The target was an FkbM family methyltransferase from Sulfolobaceae.

Target sequence: MILKFGKLKLYLPDNEPHIYYATFFAGEWDFLHVKEKDIVVDAGASVGDFTLKVAEKARKVIAIEPNPVYLDYLKKNVKENGLEDKVVIMPYAIYERSEKVKFKVGGTGSKVGEGEVEVIGMPFDEIIRIAGETNVDVIKMDIEGAESFVVNSEIFFKARDGTSWKGQR

Starting minibinder sequence: QRVVDGEKLMRHLKKVKELLKSAKTLEEAEKIVEEYIEKNSKKLDEAEVYVIRFFGRYMFKRMEAENQ

Predicted structure:
Amino acid sequence: MILKFGKLKLYLPDNEPHIYYATFFAGEWDFLHVKEKDIVVDAGASVGDFTLKVAEKARKVIAIEPNPVYLDYLKKNVKENGLEDKVVIMPYAIYERSEKVKFKVGGTGSKVGEGEVEVIGMPFDEIIRIAGETNVDVIKMDIEGAESFVVNSEIFFKARDGTSWKGQR
Amino acid sequence: QRVVDGEKLMRHLKKVKELLKSAKTLEEAEKIVEEYIEKNSKKLDEAEVYVIRFFGRYMFKRMEAENQ
Repeated sequence: MILKFGKLKLYLPDNEPHIYYATFFAGEWDFLHVKEKDIVVDAGASVGDFTLKVAEKARKVIAIEPNPVYLDYLKKNVKENGLEDKVVIMPYAIYERSEKVKFKVGGTGSKVGEGEVEVIGMPFDEIIRIAGETNVDVIKMDIEGAESFVVNSEIFFKARDGTSWKGQR
Repeated sequence: QRVVDGEKLMRHLKKVKELLKSAKTLEEAEKIVEEYIEKNSKKLDEAEVYVIRFFGRYMFKRMEAENQ
């Protein structure tokens, strides 16, 4: 399925049209106030709905998504919208250390430690470094059960603000 | 592949969400959604109808959770 929002085309699974809900329908991430020249982290990028919404304005988007099904959509969405020069895709699960981990796919949450799919787990600061950055401005987090690995990181401590973590920064 | 005007769809979904405030059960929510589709049938294509049905159930479940 393809949803059009002006020039943007969002490719999403036909059985999951609700994926865009938080970003486009509810505007739940709009409080982040992404600015021109911001380096933005999309932690739990899913199909890339938030990444696509902010990438034209941002300097760079680091999109972190371990789920192989969502990664296929994320890559397609970045390519089909001509955003390859602004978006770096990081196919890793945010974790406490670098290792292969089992990742649960499907349902209301995907998380490390349960499931049938093997992915590469990696510390948040290491993912950002591999993406070519030592500092970021805005961090969106939609990573059920992995928030502590981000909020305890040095990069999170140094980020400007607008962290998407429900509650505080 | 289905192509949907996301802004048009959001206008319809906002109207449906408002109507769903009166629903007490998923069955009532589904009836409200089907009545909306029927009333607007000349303005909605098959892809829009599919998404409105899906979102009717999804929005109702979220509204239930928020009222806990």

No binder described here was made or assayed; all structures and binding effects are predictions.

The first design combined Q1E and M59E. Binder Q1 had rested against target I2, and M59, in the third helix, against target F25. Following these mutations, predicted binding was essentially unaltered, and the starting design was retained. E1 only grazed target M1, while E59 hydrogen-bonded to target Y21. That bond may have been offset by binder R62 losing its contact with target Y21 and its salt bridge to target E28.

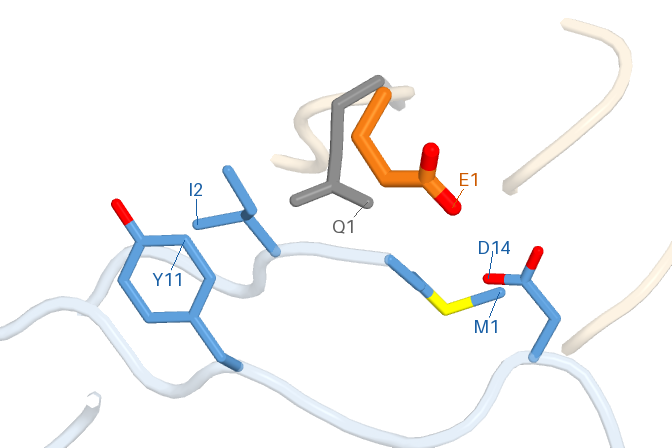
Q1E near target M1, I2 and D14, with the old side chain gray, the new one orange and target residues blue. Here and below, any dashes link polar atoms that lie close in one sampled model; the description keeps to bonds found in a majority of the models.

K17Y and F54H altered a first-helix lysine touching target F25 and a third-helix phenylalanine touching target N15, P17 and H18. The substitutions enhanced predicted affinity and were carried forward. Y17 still met target F25; H54 kept target P17 and H18 and hydrogen-bonded to Y21. Binder G6 and E7 gained contacts, while M10 and Y50 lost some. A more polar ring at position 54 may have helped, although neither mutation was isolated.

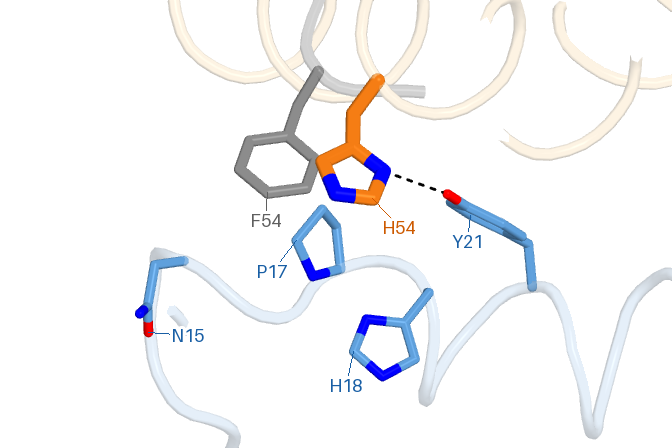
F54H with target N15, P17, H18 and Y21.

Next came Q1N, E7K and A65L. Q1 had touched target I2, E7 had contacted target F5 and hydrogen-bonded to the target G6 backbone, and A65 had no stable partner. Against the best design so far, this variant was predicted to bind more weakly. The packing persisted and L65 remained uninvolved, but K7 lacked the hydrogen bond, plausibly because lysine cannot replace a carboxylate as an acceptor.

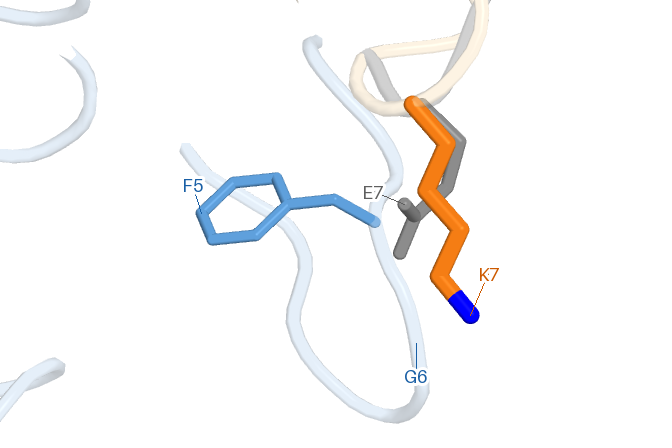
E7K beside target F5 and G6.

Y17K, H54L and R62K restored the lysine facing target F25, removed the histidine bonded to target Y21, and replaced an arginine brushing target A26 and E28. For this combination, computed binding was higher, and all three mutations were kept. K17 touched target F25, L54 lay against target N15, and K62 against target Y21. Binder L13, Y50 and Y58 gained contacts with target Y20, D14 and P17, respectively, suggesting better-seated helices despite losses near the binder's N-terminus.

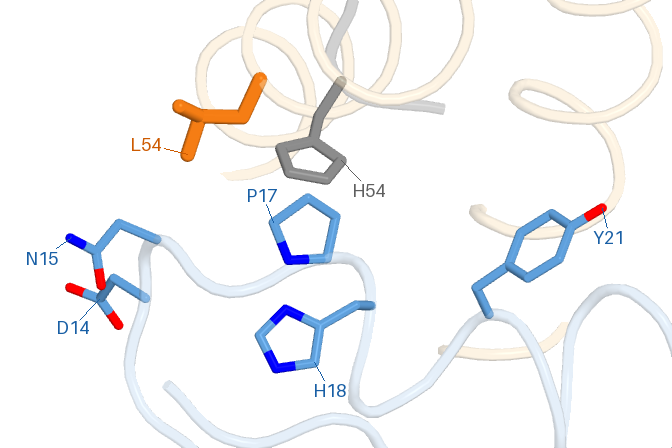
H54L among target N15, P17, H18 and Y21.

K14L and L54Y changed residues lying against target F25 and N15, respectively. Following these mutations, predicted binding was greatly reduced. L14 kept its partner, and Y54 contacted target P17 and H18, hydrogen-bonding to the latter. However, binder M10 and L13 lost target Y20, and Y50 lost its packing against target D14. The bulky ring may have drawn the third helix toward target P17 at the first helix's expense.

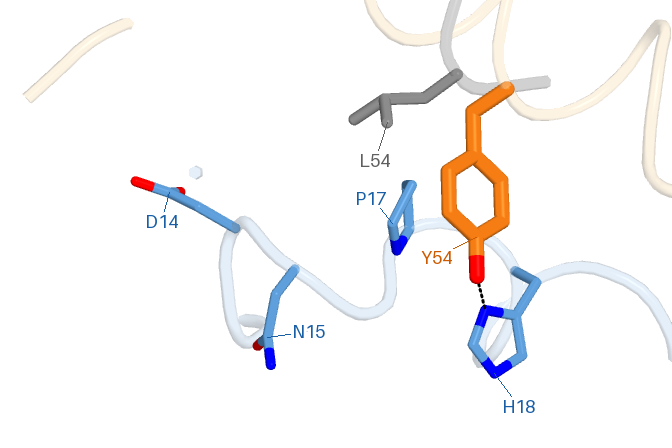
L54Y with target D14, N15, P17 and H18.

A47D and E48D, at third-helix positions without lasting target contacts, accompanied L54Q, whose leucine had touched target N15. These substitutions enhanced predicted affinity and joined K62 in the best design so far. Q54 both contacted and hydrogen-bonded to target N15, and binder E7 regained target F5. Pairing two amides probably suited this polar loop, although the aspartates, still outside the interface, could have contributed indirectly.

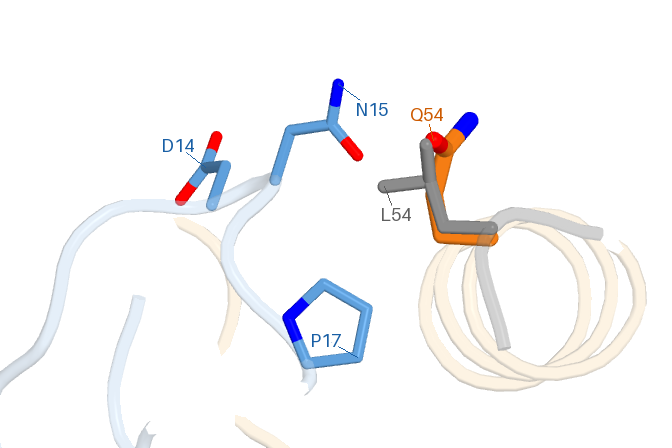
L54Q beside target D14, N15 and P17.

Another design carried E7K, M10Y and M59V. E7 had touched target F5, M59 target Y21, and M10 had nestled among target F5, Y20, F24 and F25. Compared with the best design so far, the variant bound far more weakly in the prediction. Of those rings, Y10 retained only F25. K7 skimmed target K4 and F5, while V59 kept its partner. A rigid tyrosine probably fitted the aromatic cluster less well than flexible methionine.

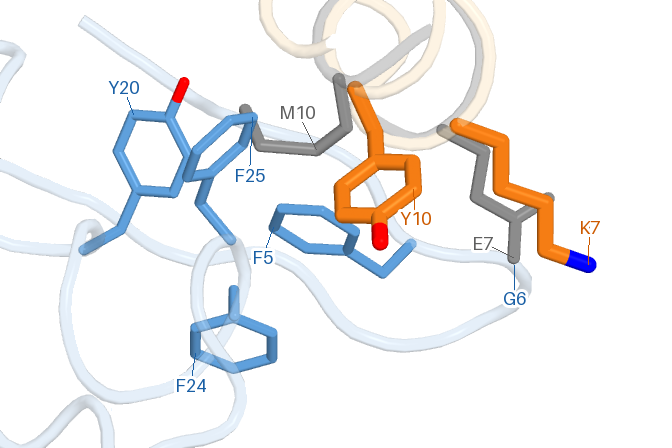
M10Y and E7K with target F5, Y20, F24 and F25.

R2Y, G6A and Y58N were then combined. R2 had touched target M1, bonded to the I2 backbone and formed a salt bridge with D14. Binder G6 had shared a backbone hydrogen bond with target K4, and Y58 had covered target P17, H18 and Y21. For this set, predicted binding was much lower. No reliable binding arrangement emerged, so the loss of charge, glycine flexibility or aromatic surface could only be suspected as the cause.

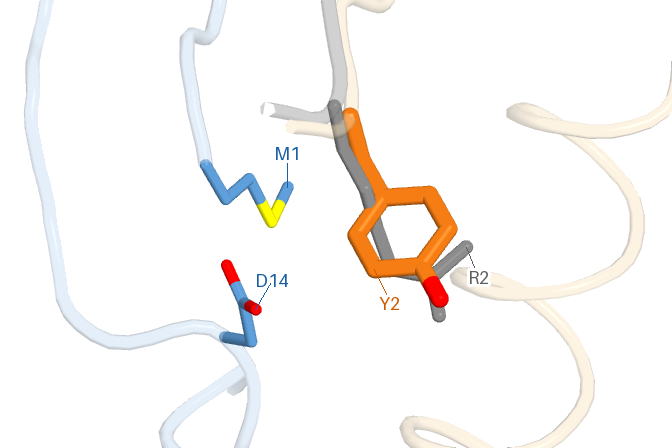
R2Y near target M1 and D14.

K14L, Y50Q and Y58S replaced the lysine on target F25, the tyrosine on target D14 and the tyrosine spanning target P17, H18 and Y21. Following these mutations, computed binding was sharply reduced. The binder could not be placed with confidence. Small polar residues may have been poor replacements for the broad rings, although K14L had also appeared in an earlier unfavorable design.

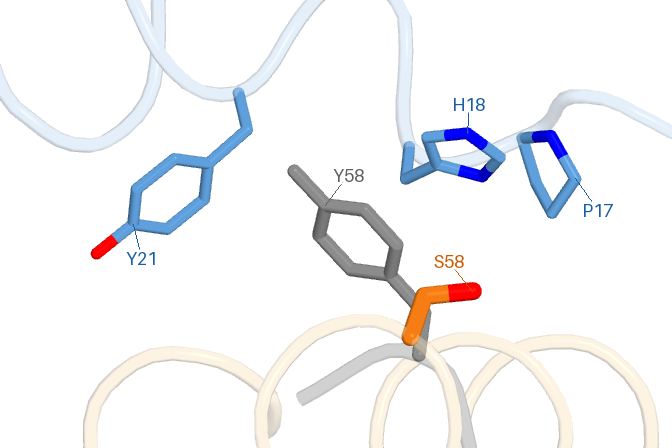
Y58S with target P17, H18 and Y21.

Q1N, E7R and K14D affected residues that had contacted target I2, F5 and F25, respectively. The substitutions greatly reduced predicted affinity. The modelled complex was too uncertain for its contacts to explain why. Two charges were reversed, and aspartate lacks the long aliphatic stem that lysine can lay against a ring; either feature might have mattered.

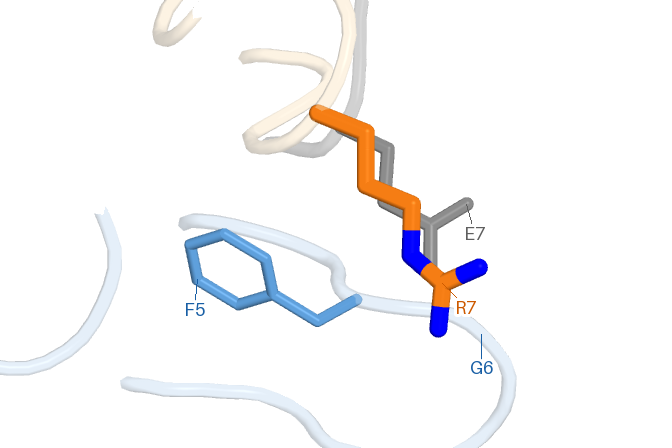
E7R beside target F5 and G6.

E7S, Y50K and Q54T exchanged the side chains touching target F5 and D14 and the glutamine bonded to target N15. Relative to the best design so far, this variant was expected to bind much more weakly. Its position on the target was unresolved. Threonine may have been too short to replace glutamine, and offering a lysine to acidic target D14 did not rescue the combination.

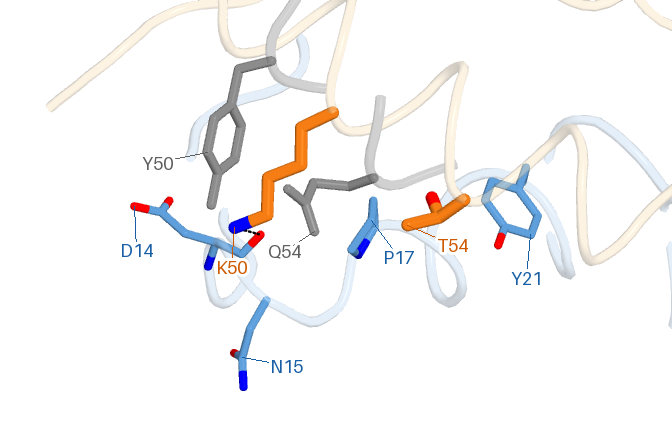
Q54T and Y50K with target D14, N15, P17 and Y21.

R2A, M10E and A65V changed the arginine paired with target D14, the methionine in the target's aromatic cluster and an alanine without stable contacts. For these mutations, modelled binding was far lower. The binder shifted: A2 kept only its backbone bond to target I2, E10 touched only target F25, and V65 remained uninvolved. Losing the salt bridge and introducing charge into a hydrophobic site were both likely penalties.

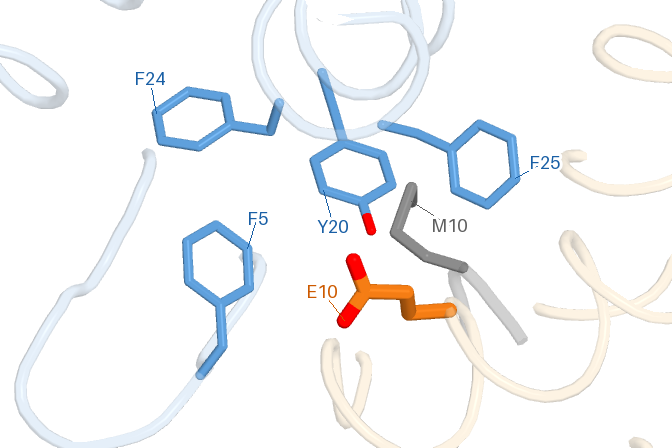
M10E among target F5, Y20, F24 and F25.

In the design with E7Q, E18S and F55A, the replaced E7 had touched target F5, F55 had lain against target Y20 and F25, and E18 had lacked a steady partner. Following these mutations, predicted binding was strongly reduced. A55 scarcely reached target P17 and Y20, Q7 only brushed target K4 and F5, and binder L9 replaced L13 against target Y20. Removing the phenyl ring probably left a gap in the hydrophobic interface.

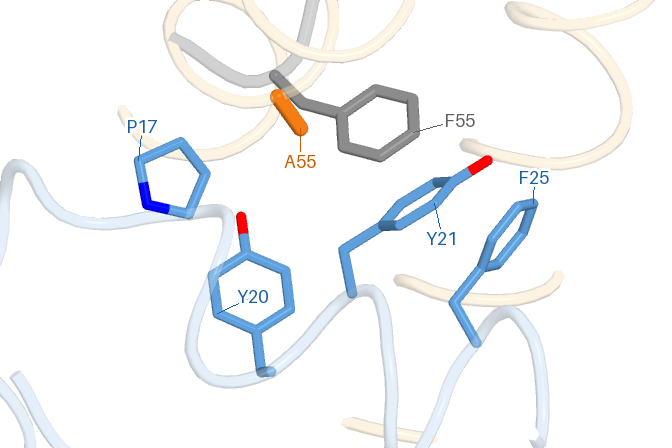
F55A with target P17, Y20, Y21 and F25.

R2S, V4T and D5F altered the binder's N-terminal segment, where R2 had engaged target M1, I2 and D14, V4 had touched target L3 and made backbone bonds to I2 and K4, and D5 had grazed target K4. The substitutions severely reduced computed affinity. The binder adopted a different placement, with S2 disengaged, T4 against target S98, and binder F5 making a backbone bond to target S98 while touching E99, K100 and I120. The mutations may have destabilized the original strand pairing.

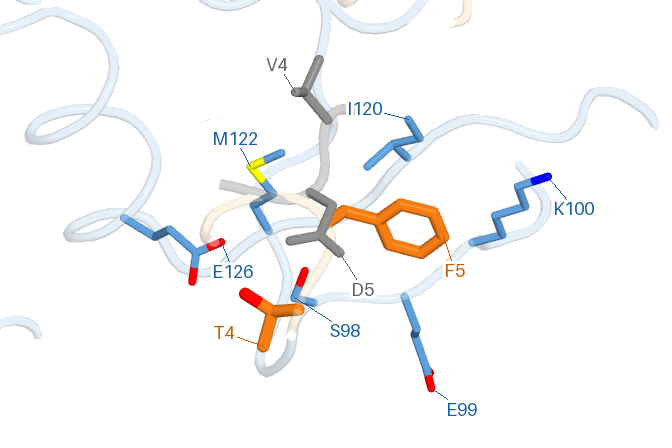
D5F and V4T near target S98, E99, K100 and I120, with the previous binder laid onto this design's pose.

Q1E, F55Y and M59Q replaced the residues touching target I2, target Y20 and F25, and target Y21, respectively. Set against the best design so far, the variant was predicted to bind far more weakly. E1 kept its partner and Q59 disengaged. Y55 contacted target Y21 and F25, with a backbone hydrogen bond to Y21, while binder M10 lost target F5, Y20 and F24. Since Q1E and a polar residue at 59 had been tolerated in the starting design, the added hydroxyl was a plausible, though unisolated, cause.

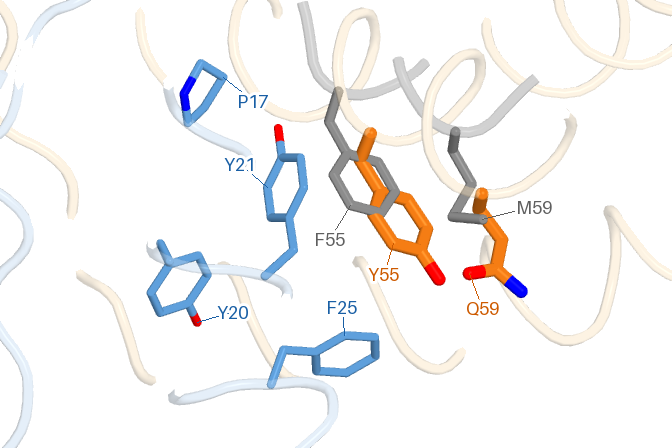
F55Y and M59Q with target P17, Y20, Y21 and F25.

D5T, E7L and Y50W changed an aspartate skimming target K4 and the residues resting on target F5 and D14. For this design, predicted binding was much lower. No dependable complex was obtained, leaving the cause open; tryptophan may have been too large beside the target loop.

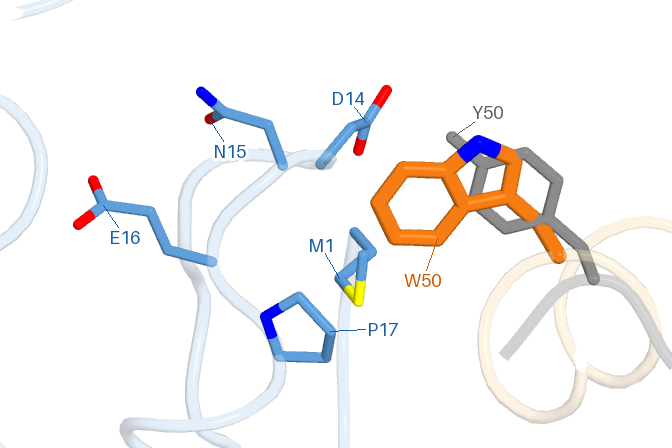
Y50W near target M1, D14, N15 and P17.

Q1A, K14T and K62E replaced side chains contacting target I2, F25 and Y21, respectively; K62 had also lain near the like-charged target R169. Following these mutations, predicted binding was reduced. A1 and E62 made no lasting contacts, and T14 hardly reached target F25, although binder V51 gained target Y20. The charge reversal produced no salt bridge, and the lost packing apparently outweighed any relief from repulsion.

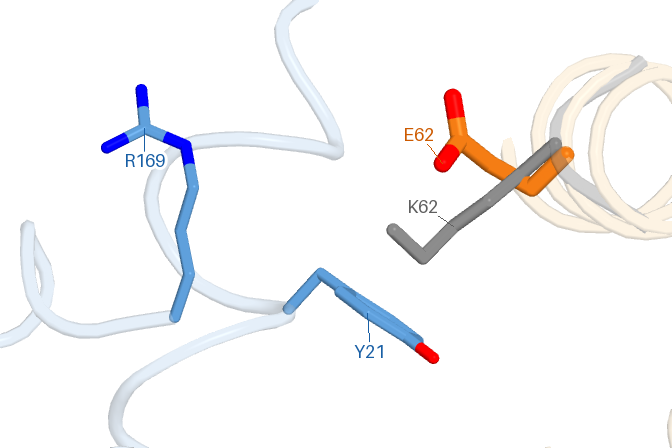
K62E with target Y21 and R169.

The best design overall was the sixth, which differed from the start by A47D, E48D, F54Q and R62K. It was predicted to bind far better than the starting design, and its interface was modelled with confidence.

Final sequence: QRVVDGEKLMRHLKKVKELLKSAKTLEEAEKIVEEYIEKNSKKLDEDDVYVIRQFGRYMFKKMEAENQ

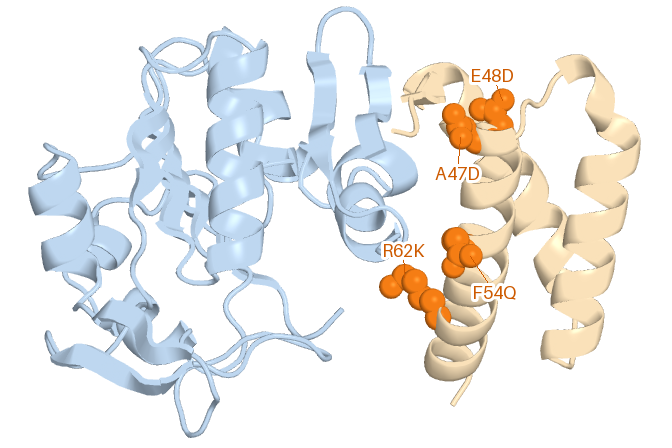
The whole final complex, with the target pale blue, the binder pale orange and side chains differing from the start as orange spheres.

Because mutations were always combined, the preferences of individual positions remained inferences. The predictions favored a binder whose R2, V4 and G6 paired through their backbones with the target's N-terminal strand, with R2 also forming a salt bridge to target D14 and E7 lying against target F5. On the target's aromatic surface, formed by F5, Y20, F24 and F25, they favored flexible, hydrophobic M10 together with L13 and F55, flanked by the long side chains of K14 and K17. Along the third helix, they favored tyrosines at 50 and 58, a glutamine at 54 bonding to target N15, and a lysine at 62 against target Y21. They disfavored designs that disturbed the N-terminal strand, put charge or a rigid ring at 10, put tyrosine at 54, shortened the side chains at 14 or 58, or truncated or hydroxylated F55. New hydrogen bonds did not compensate where hydrophobic packing around M10 was lost in the Y54 and Y55 designs.